Engineer: Which surface of the target does the binder cover?

Analyst: The target is an ArsR family transcriptional regulator, and the binder covers a mostly helical patch along with neighbouring strand and loop residues. All structures and changes in binding here come from computation, and none is measured.

Engineer: These are the sequences.

Target: MTTALHATVEAQACCAPLVAAPISPPDAEALARTLKALADPTRLRLLSLVAAHEGGEACVCDLTDPVGLSQPTVSHHLKVLVDAGLLTRDKRGVWAYYALVPGALDSVAAVLATRLRG

Starting design, an 84-residue minibinder: PLAALVGKRFKSLDDIEDAMHEAMSEVLASGGRDAAELELARRVMENLMRQYDELVARGEEPDGELARNMREFYRELEEALARQ

Computed backbone of the complex, before any changes:
């Protein structure tokens, strides 16, 4: 398939050409899923709390009191963050520990700063 | 939807956990104010807790966090229904 099919007519006839590659549909979908996971005050607080804990990790038992929510509700929010690639989960005996995925938030910020900047 | 989970059979504790989180997501999305939805969620959780016990009895490794979360969420559903 050649893009030359309409290059002369469409670029000259109606619209300014692109000056950079726009975000692709798969990249937009992935970013949207991550942003949806971040778009919750409880989940933002949980991320901050995990990052602030000694060793950079926390279990559900450490997180319920600070956010004032029940264990199943906190566990649900943590699963949303794990499924979005923002936390890892590591089962240790009867408890699971959660840690930030290194570089995941930096990647989101980079896409916002470079692909979607006006 | 919740109705599809009420009688569903699960092959692993991981699948039970996923179903619990699906039920939680539906209840949270409605703000816990739809009595019919709360009743369906309670029935889903009864099915999940029963199958958890069956899978553990057959040799699956118990998951204490999952068990606690299921019991606490079930209690929360019962309390919410009592307020309806």

How do they meet?

Analyst: From the binder's helix 2, E17 and D18 form salt bridges with target R89 and K79, while H21 and M24 sit against target H76. From helix 4, N69, E72 and F73 gather around target P72, with E65, R68 and E76 on either side. This design is our first reference, the one each mutant is built from and compared with until another surpasses it.

Engineer: What happens with S25->L + E65->G + E76->G in the binder?

Analyst: Predicted affinity is much lower, and the mutant has no reliable pose. In the reference, binder E65 touches target V60, pairs with R89 and hydrogen-bonds to S75 and the A96 backbone, while binder E76 hydrogen-bonds to target S70. Glycines give up those side chains and can loosen a helix. Leucine adds bulk where S25 only grazes target H76. Any of the edits could be responsible.

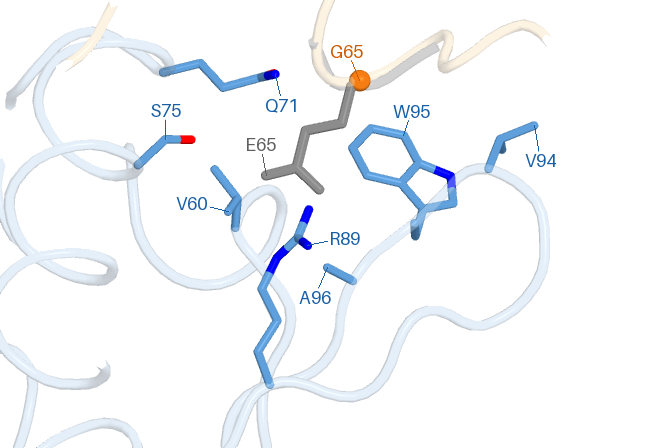
E65->G overlaid on the reference pose near target V60, S75, R89 and A96, with the old side chain gray, the new one orange and target residues blue. The close-ups each come from a single predicted structure, whose polar contacts are dashed; only those that persist from model to model count as bonds in the text.

Engineer: How does H21->D fare?

Analyst: It lowers predicted affinity. Binder H21, in helix 2, hydrogen-bonds to target H76 and lies against both H76 and K79. Aspartate is shorter and charged, so it may cover that patch poorly despite the nearby lysine, though the mutant's pose is too uncertain to tell.

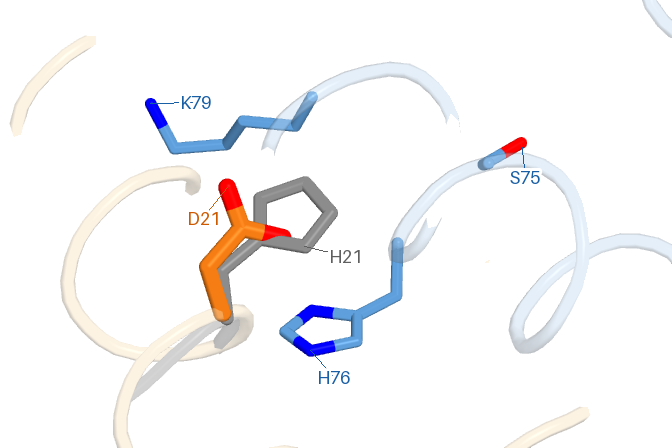
H21->D overlaid on the reference pose beside target S75, H76 and K79.

Engineer: And E76->R?

Analyst: Predicted affinity falls sharply, with no dependable pose. Binder E76 can accept a hydrogen bond from target S70, whereas arginine is a donor of opposite charge. I infer that an acidic side chain suits this edge of the site.

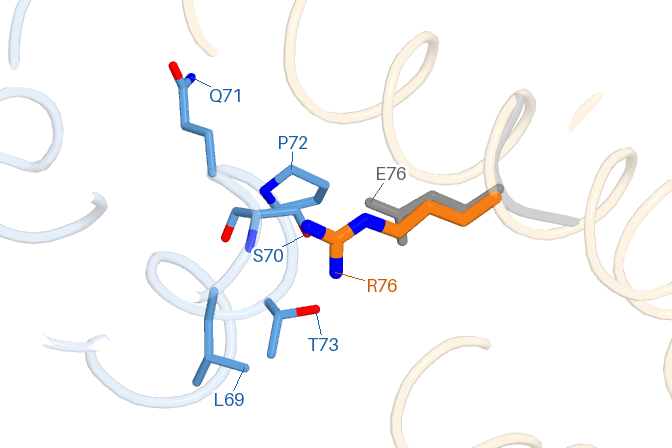
E76->R overlaid on the reference pose near target S70, Q71, P72 and T73.

Engineer: What about H21->L + L28->A + E76->S?

Analyst: The predicted affinity is lower, and the placement is uncertain. Leucine cannot make binder H21's hydrogen bond to target H76, alanine shortens a residue that brushes the same histidine, and serine may not reach target S70. Their effects cannot be separated.

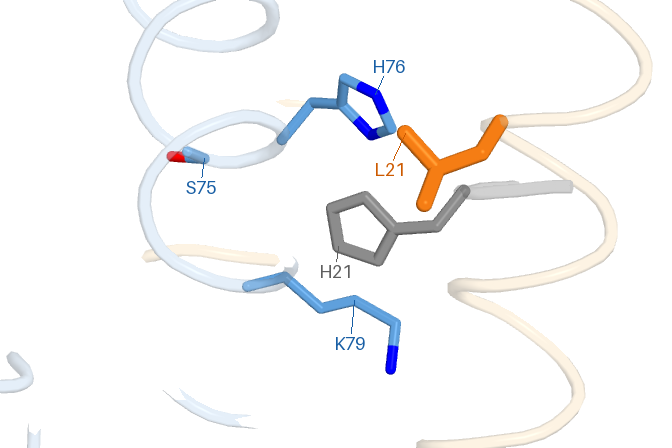
H21->L with target S75, H76 and K79.

Engineer: What does E65->Q + R68->K do?

Analyst: This pair also gives lower predicted affinity. Glutamine lacks the charge for binder E65's salt bridge with target R89, and lysine lacks the flat guanidinium group of binder R68, which rests on target W95. Either might matter, but no firm pose emerges to check against.

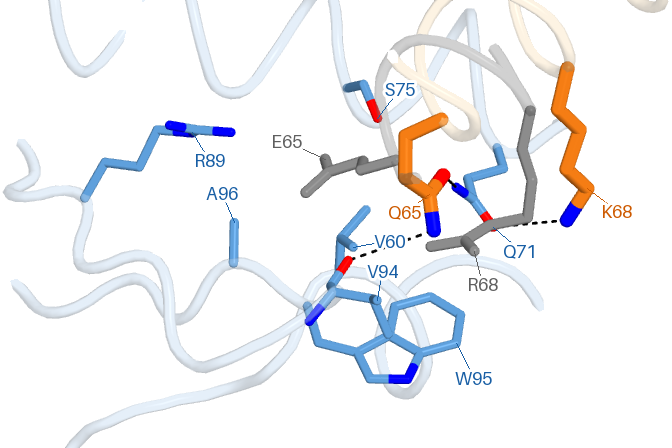
E65->Q + R68->K near target V60, S75, R89, W95 and A96.

Engineer: How about E72->L + E76->K?

Analyst: There is a large drop in predicted affinity, and the pose is unresolved. Leucine replaces the binder glutamate lying against target P72, and lysine reverses the charge facing target S70. The arginine result makes lysine a suspect, though this mutant doesn't isolate it.

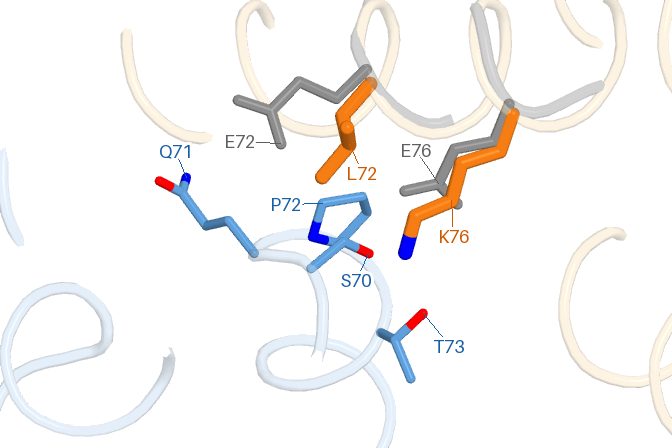
E72->L + E76->K overlaid on the reference pose near target S70, Q71, P72 and T73.

Engineer: What comes of E72->N?

Analyst: Much lower predicted affinity, again without a trustworthy pose. Binder E72 can lay the nonpolar part of its side chain against the ring of target P72. Asparagine has less of that surface and is less comfortable in a helix, which may explain the loss.

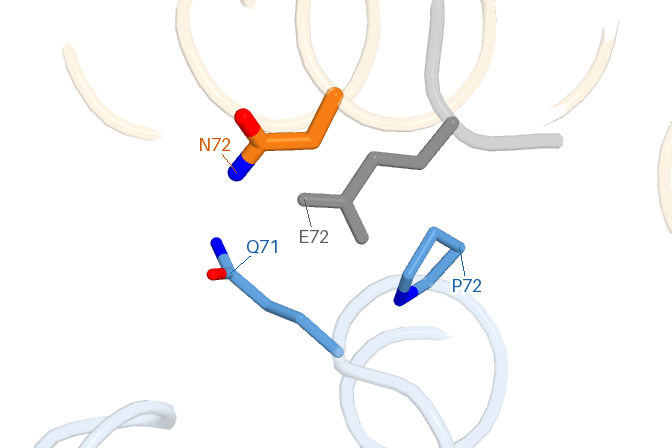
E72->N beside target Q71 and P72.

Engineer: Next is S25->G.

Analyst: Predicted affinity is higher, so this mutant becomes the reference. Like serine, glycine at binder position 25 makes only glancing contact with target H76. Elsewhere, binder H21 gains contact with target S75, while binder E65 loses its hydrogen bond to that serine. Removing the side chain may let helix 2 settle differently, but the contacts give no clear cause.

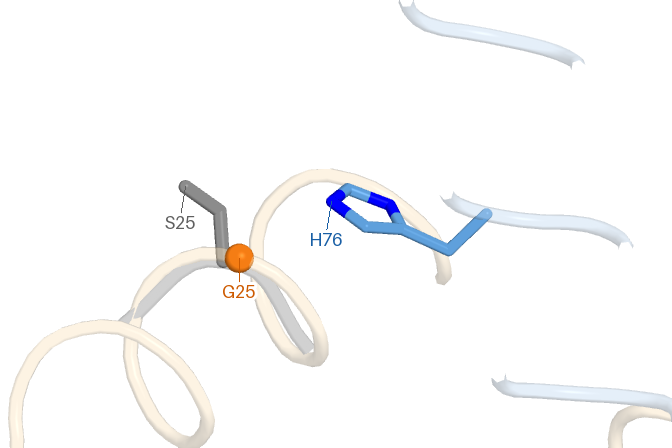
S25->G beside target H76.

Engineer: What does L28->M change?

Analyst: Predicted affinity is about the same, and the reference stays. Binder L28 now rests against target H76, and methionine does likewise. Either hydrophobic side chain seems able to cover the ring.

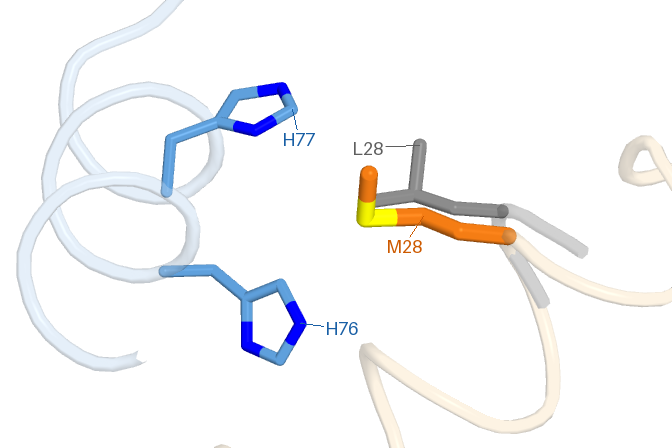
L28->M near target H76 and H77.

Engineer: And E72->L by itself?

Analyst: It leaves predicted affinity essentially unchanged, so it isn't kept. Leucine holds the contact with target P72 and adds Q71, but binder N69 loses contact with that proline and binder E65 loses its bond to the target A96 backbone. These shifts may cancel. Since leucine is tolerated here, suspicion grows on the lysine in the earlier pair.

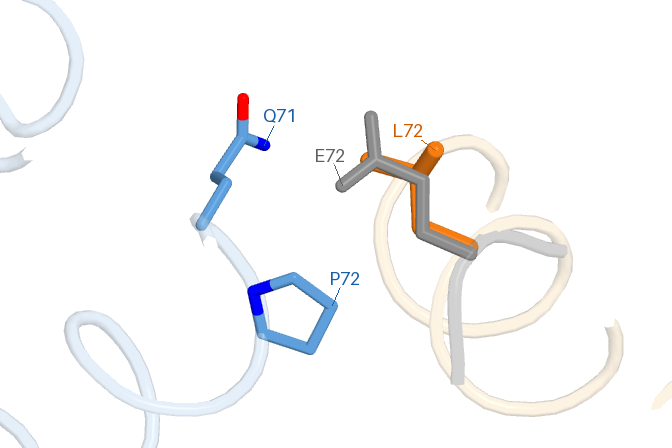
E72->L beside target Q71 and P72.

Engineer: What about G64->P + E72->V?

Analyst: Together they raise predicted affinity, and both enter the reference. Binder G64 has no steady target contact, whereas proline meets target V94. It sits at the start of helix 4, where its rigid ring is usually well accommodated. Valine keeps a compact nonpolar contact with target P72. Both are plausible contributors, and neither can be credited alone.

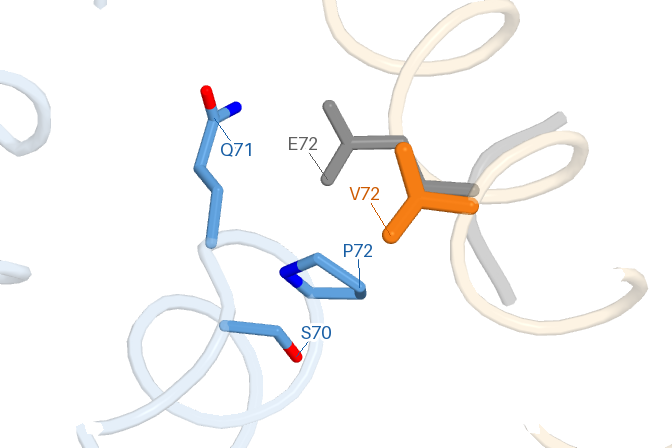
E72->V near target S70, Q71 and P72.

Engineer: How does H21->N compare?

Analyst: Its predicted affinity is lower. Asparagine still hydrogen-bonds to target H76 and touches K79, but loses histidine's packing against S75 and H76. Binder M24 picks up target T73, while binder E17, E65 and R68 lose their contacts with target R89, A96 and W95, respectively. In this setting the ring may help seat the wider interface.

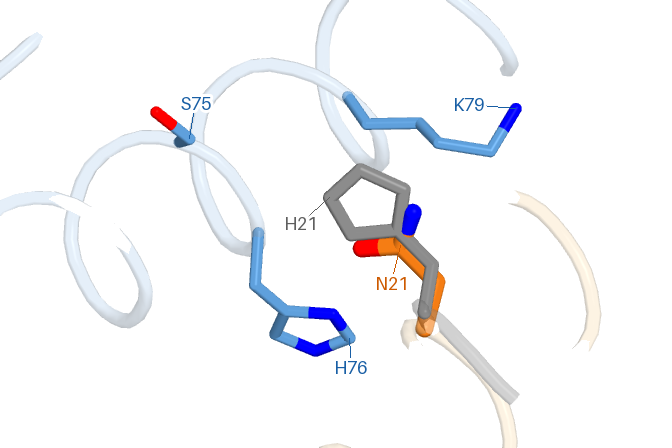
H21->N with target S75, H76 and K79.

Engineer: And F73->M?

Analyst: Predicted affinity goes up, making this the reference. Methionine at binder position 73 lies against target P72, as phenylalanine does. Binder M24 gains target T73, although binder H21 gives up its side-chain hydrogen bond to target H76. A flexible side chain may fit around the proline more easily than a rigid ring.

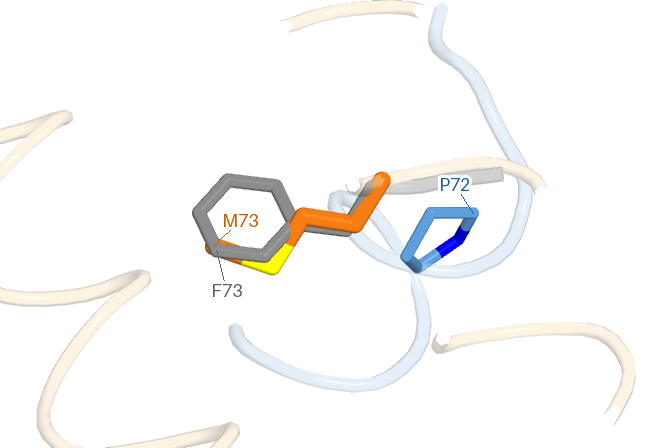
F73->M beside target P72.

Engineer: What happens with H21->N + E65->M + R68->Y?

Analyst: The mutant has higher predicted affinity, and all three edits carry forward. Binder M65 trades glutamate's bond to the target A96 backbone for packing on W95 and A96, a good match for a nonpolar side chain. Binder Y68 rests on target Q71, where arginine lay against W95. Binder N21 keeps the backbone hydrogen bond to target H76 and the contact with K79, but packs less widely than histidine.

Asparagine alone lowered predicted affinity in an earlier reference, so the helix 4 edits may outweigh it, or its effect may depend on its surroundings.

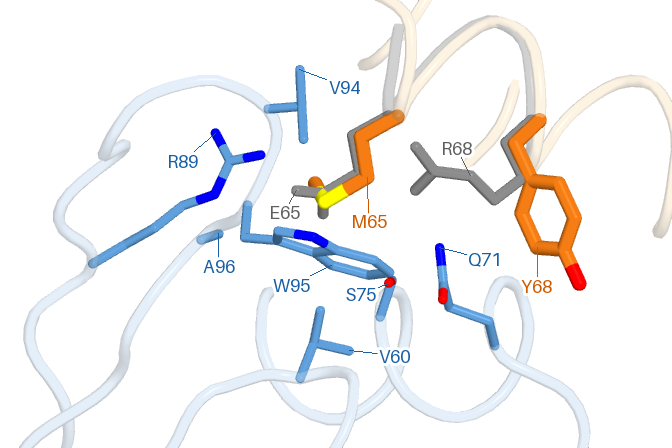
E65->M + R68->Y near target Q71, V94, W95 and A96.

Engineer: What about V72->W?

Analyst: Predicted affinity is far lower, with no credible pose. Binder V72 sits against target P72, where glutamate and leucine also fit. Tryptophan's large ring system probably demands more room than there is.

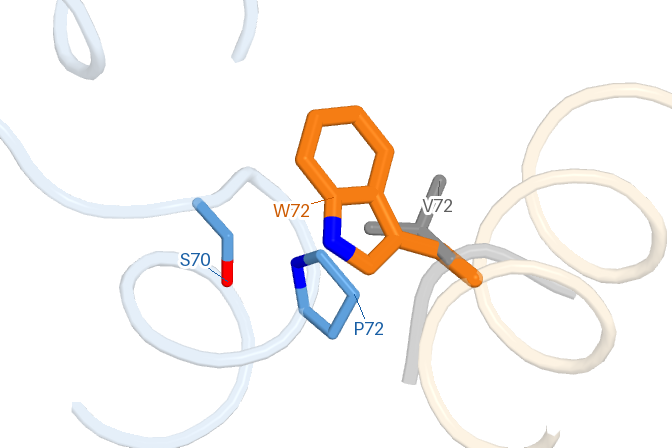
V72->W near target S70 and P72.

Engineer: And G25->P?

Analyst: That cuts predicted affinity steeply. The proline makes closer contact with target H76 than glycine does, but binder M24 loses target P72 and T73, and binder L28 loses target H76. Unlike position 64, this one is well inside a helix, where proline breaks backbone hydrogen bonding and probably displaces its neighbours.

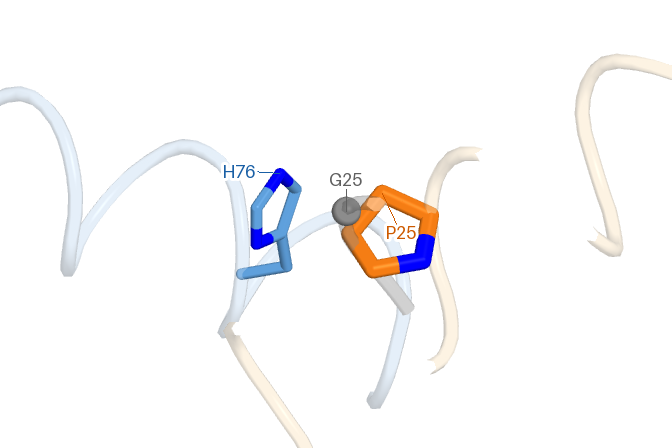
G25->P beside target H76.

Engineer: Which design comes out best overall?

Analyst: The one carrying H21->N + S25->G + G64->P + E65->M + R68->Y + E72->V + F73->M. Its predicted affinity is far higher than the starting design's, and its interface is modelled with confidence.

Final design: PLAALVGKRFKSLDDIEDAMNEAMGEVLASGGRDAAELELARRVMENLMRQYDELVARGEEPDPMLAYNMRVMYRELEEALARQ

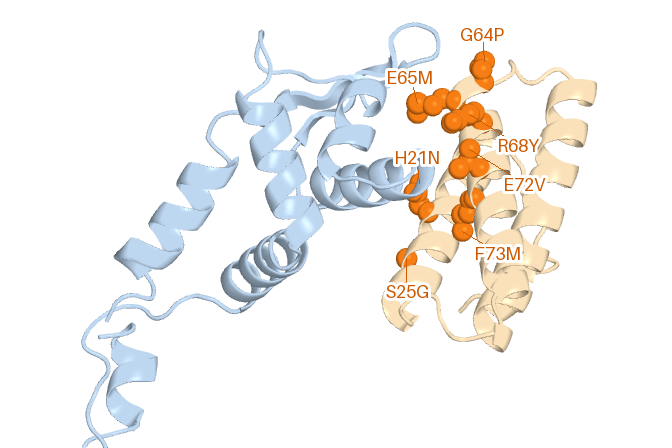
The whole final complex, with the target pale blue, the binder pale orange and side chains that differ from the start as orange spheres.

Engineer: So what does this target want from a binder?

Analyst: The predictions favor moderately sized nonpolar side chains around target P72, supplied by binder M24, V72 and M73, with N69 hydrogen-bonding to target Q71 and S75. At target H76, they favor glycine at binder position 25, leucine or methionine at 28, and histidine at 21, or asparagine in the final combination. Binder P64 and M65 cover target V94 to A96, and Y68 covers Q71, though these edits are only assessed in groups.

Acidic residues complete the modelled interface. Binder E17, D18 and D63, none of them varied, pair with target R89, K79 and K91, and binder E76 hydrogen-bonds to target S70. The predictions argue against replacing that glutamate, especially with a positive charge, and against aspartate at binder position 21, asparagine or tryptophan at 72, and proline at 25.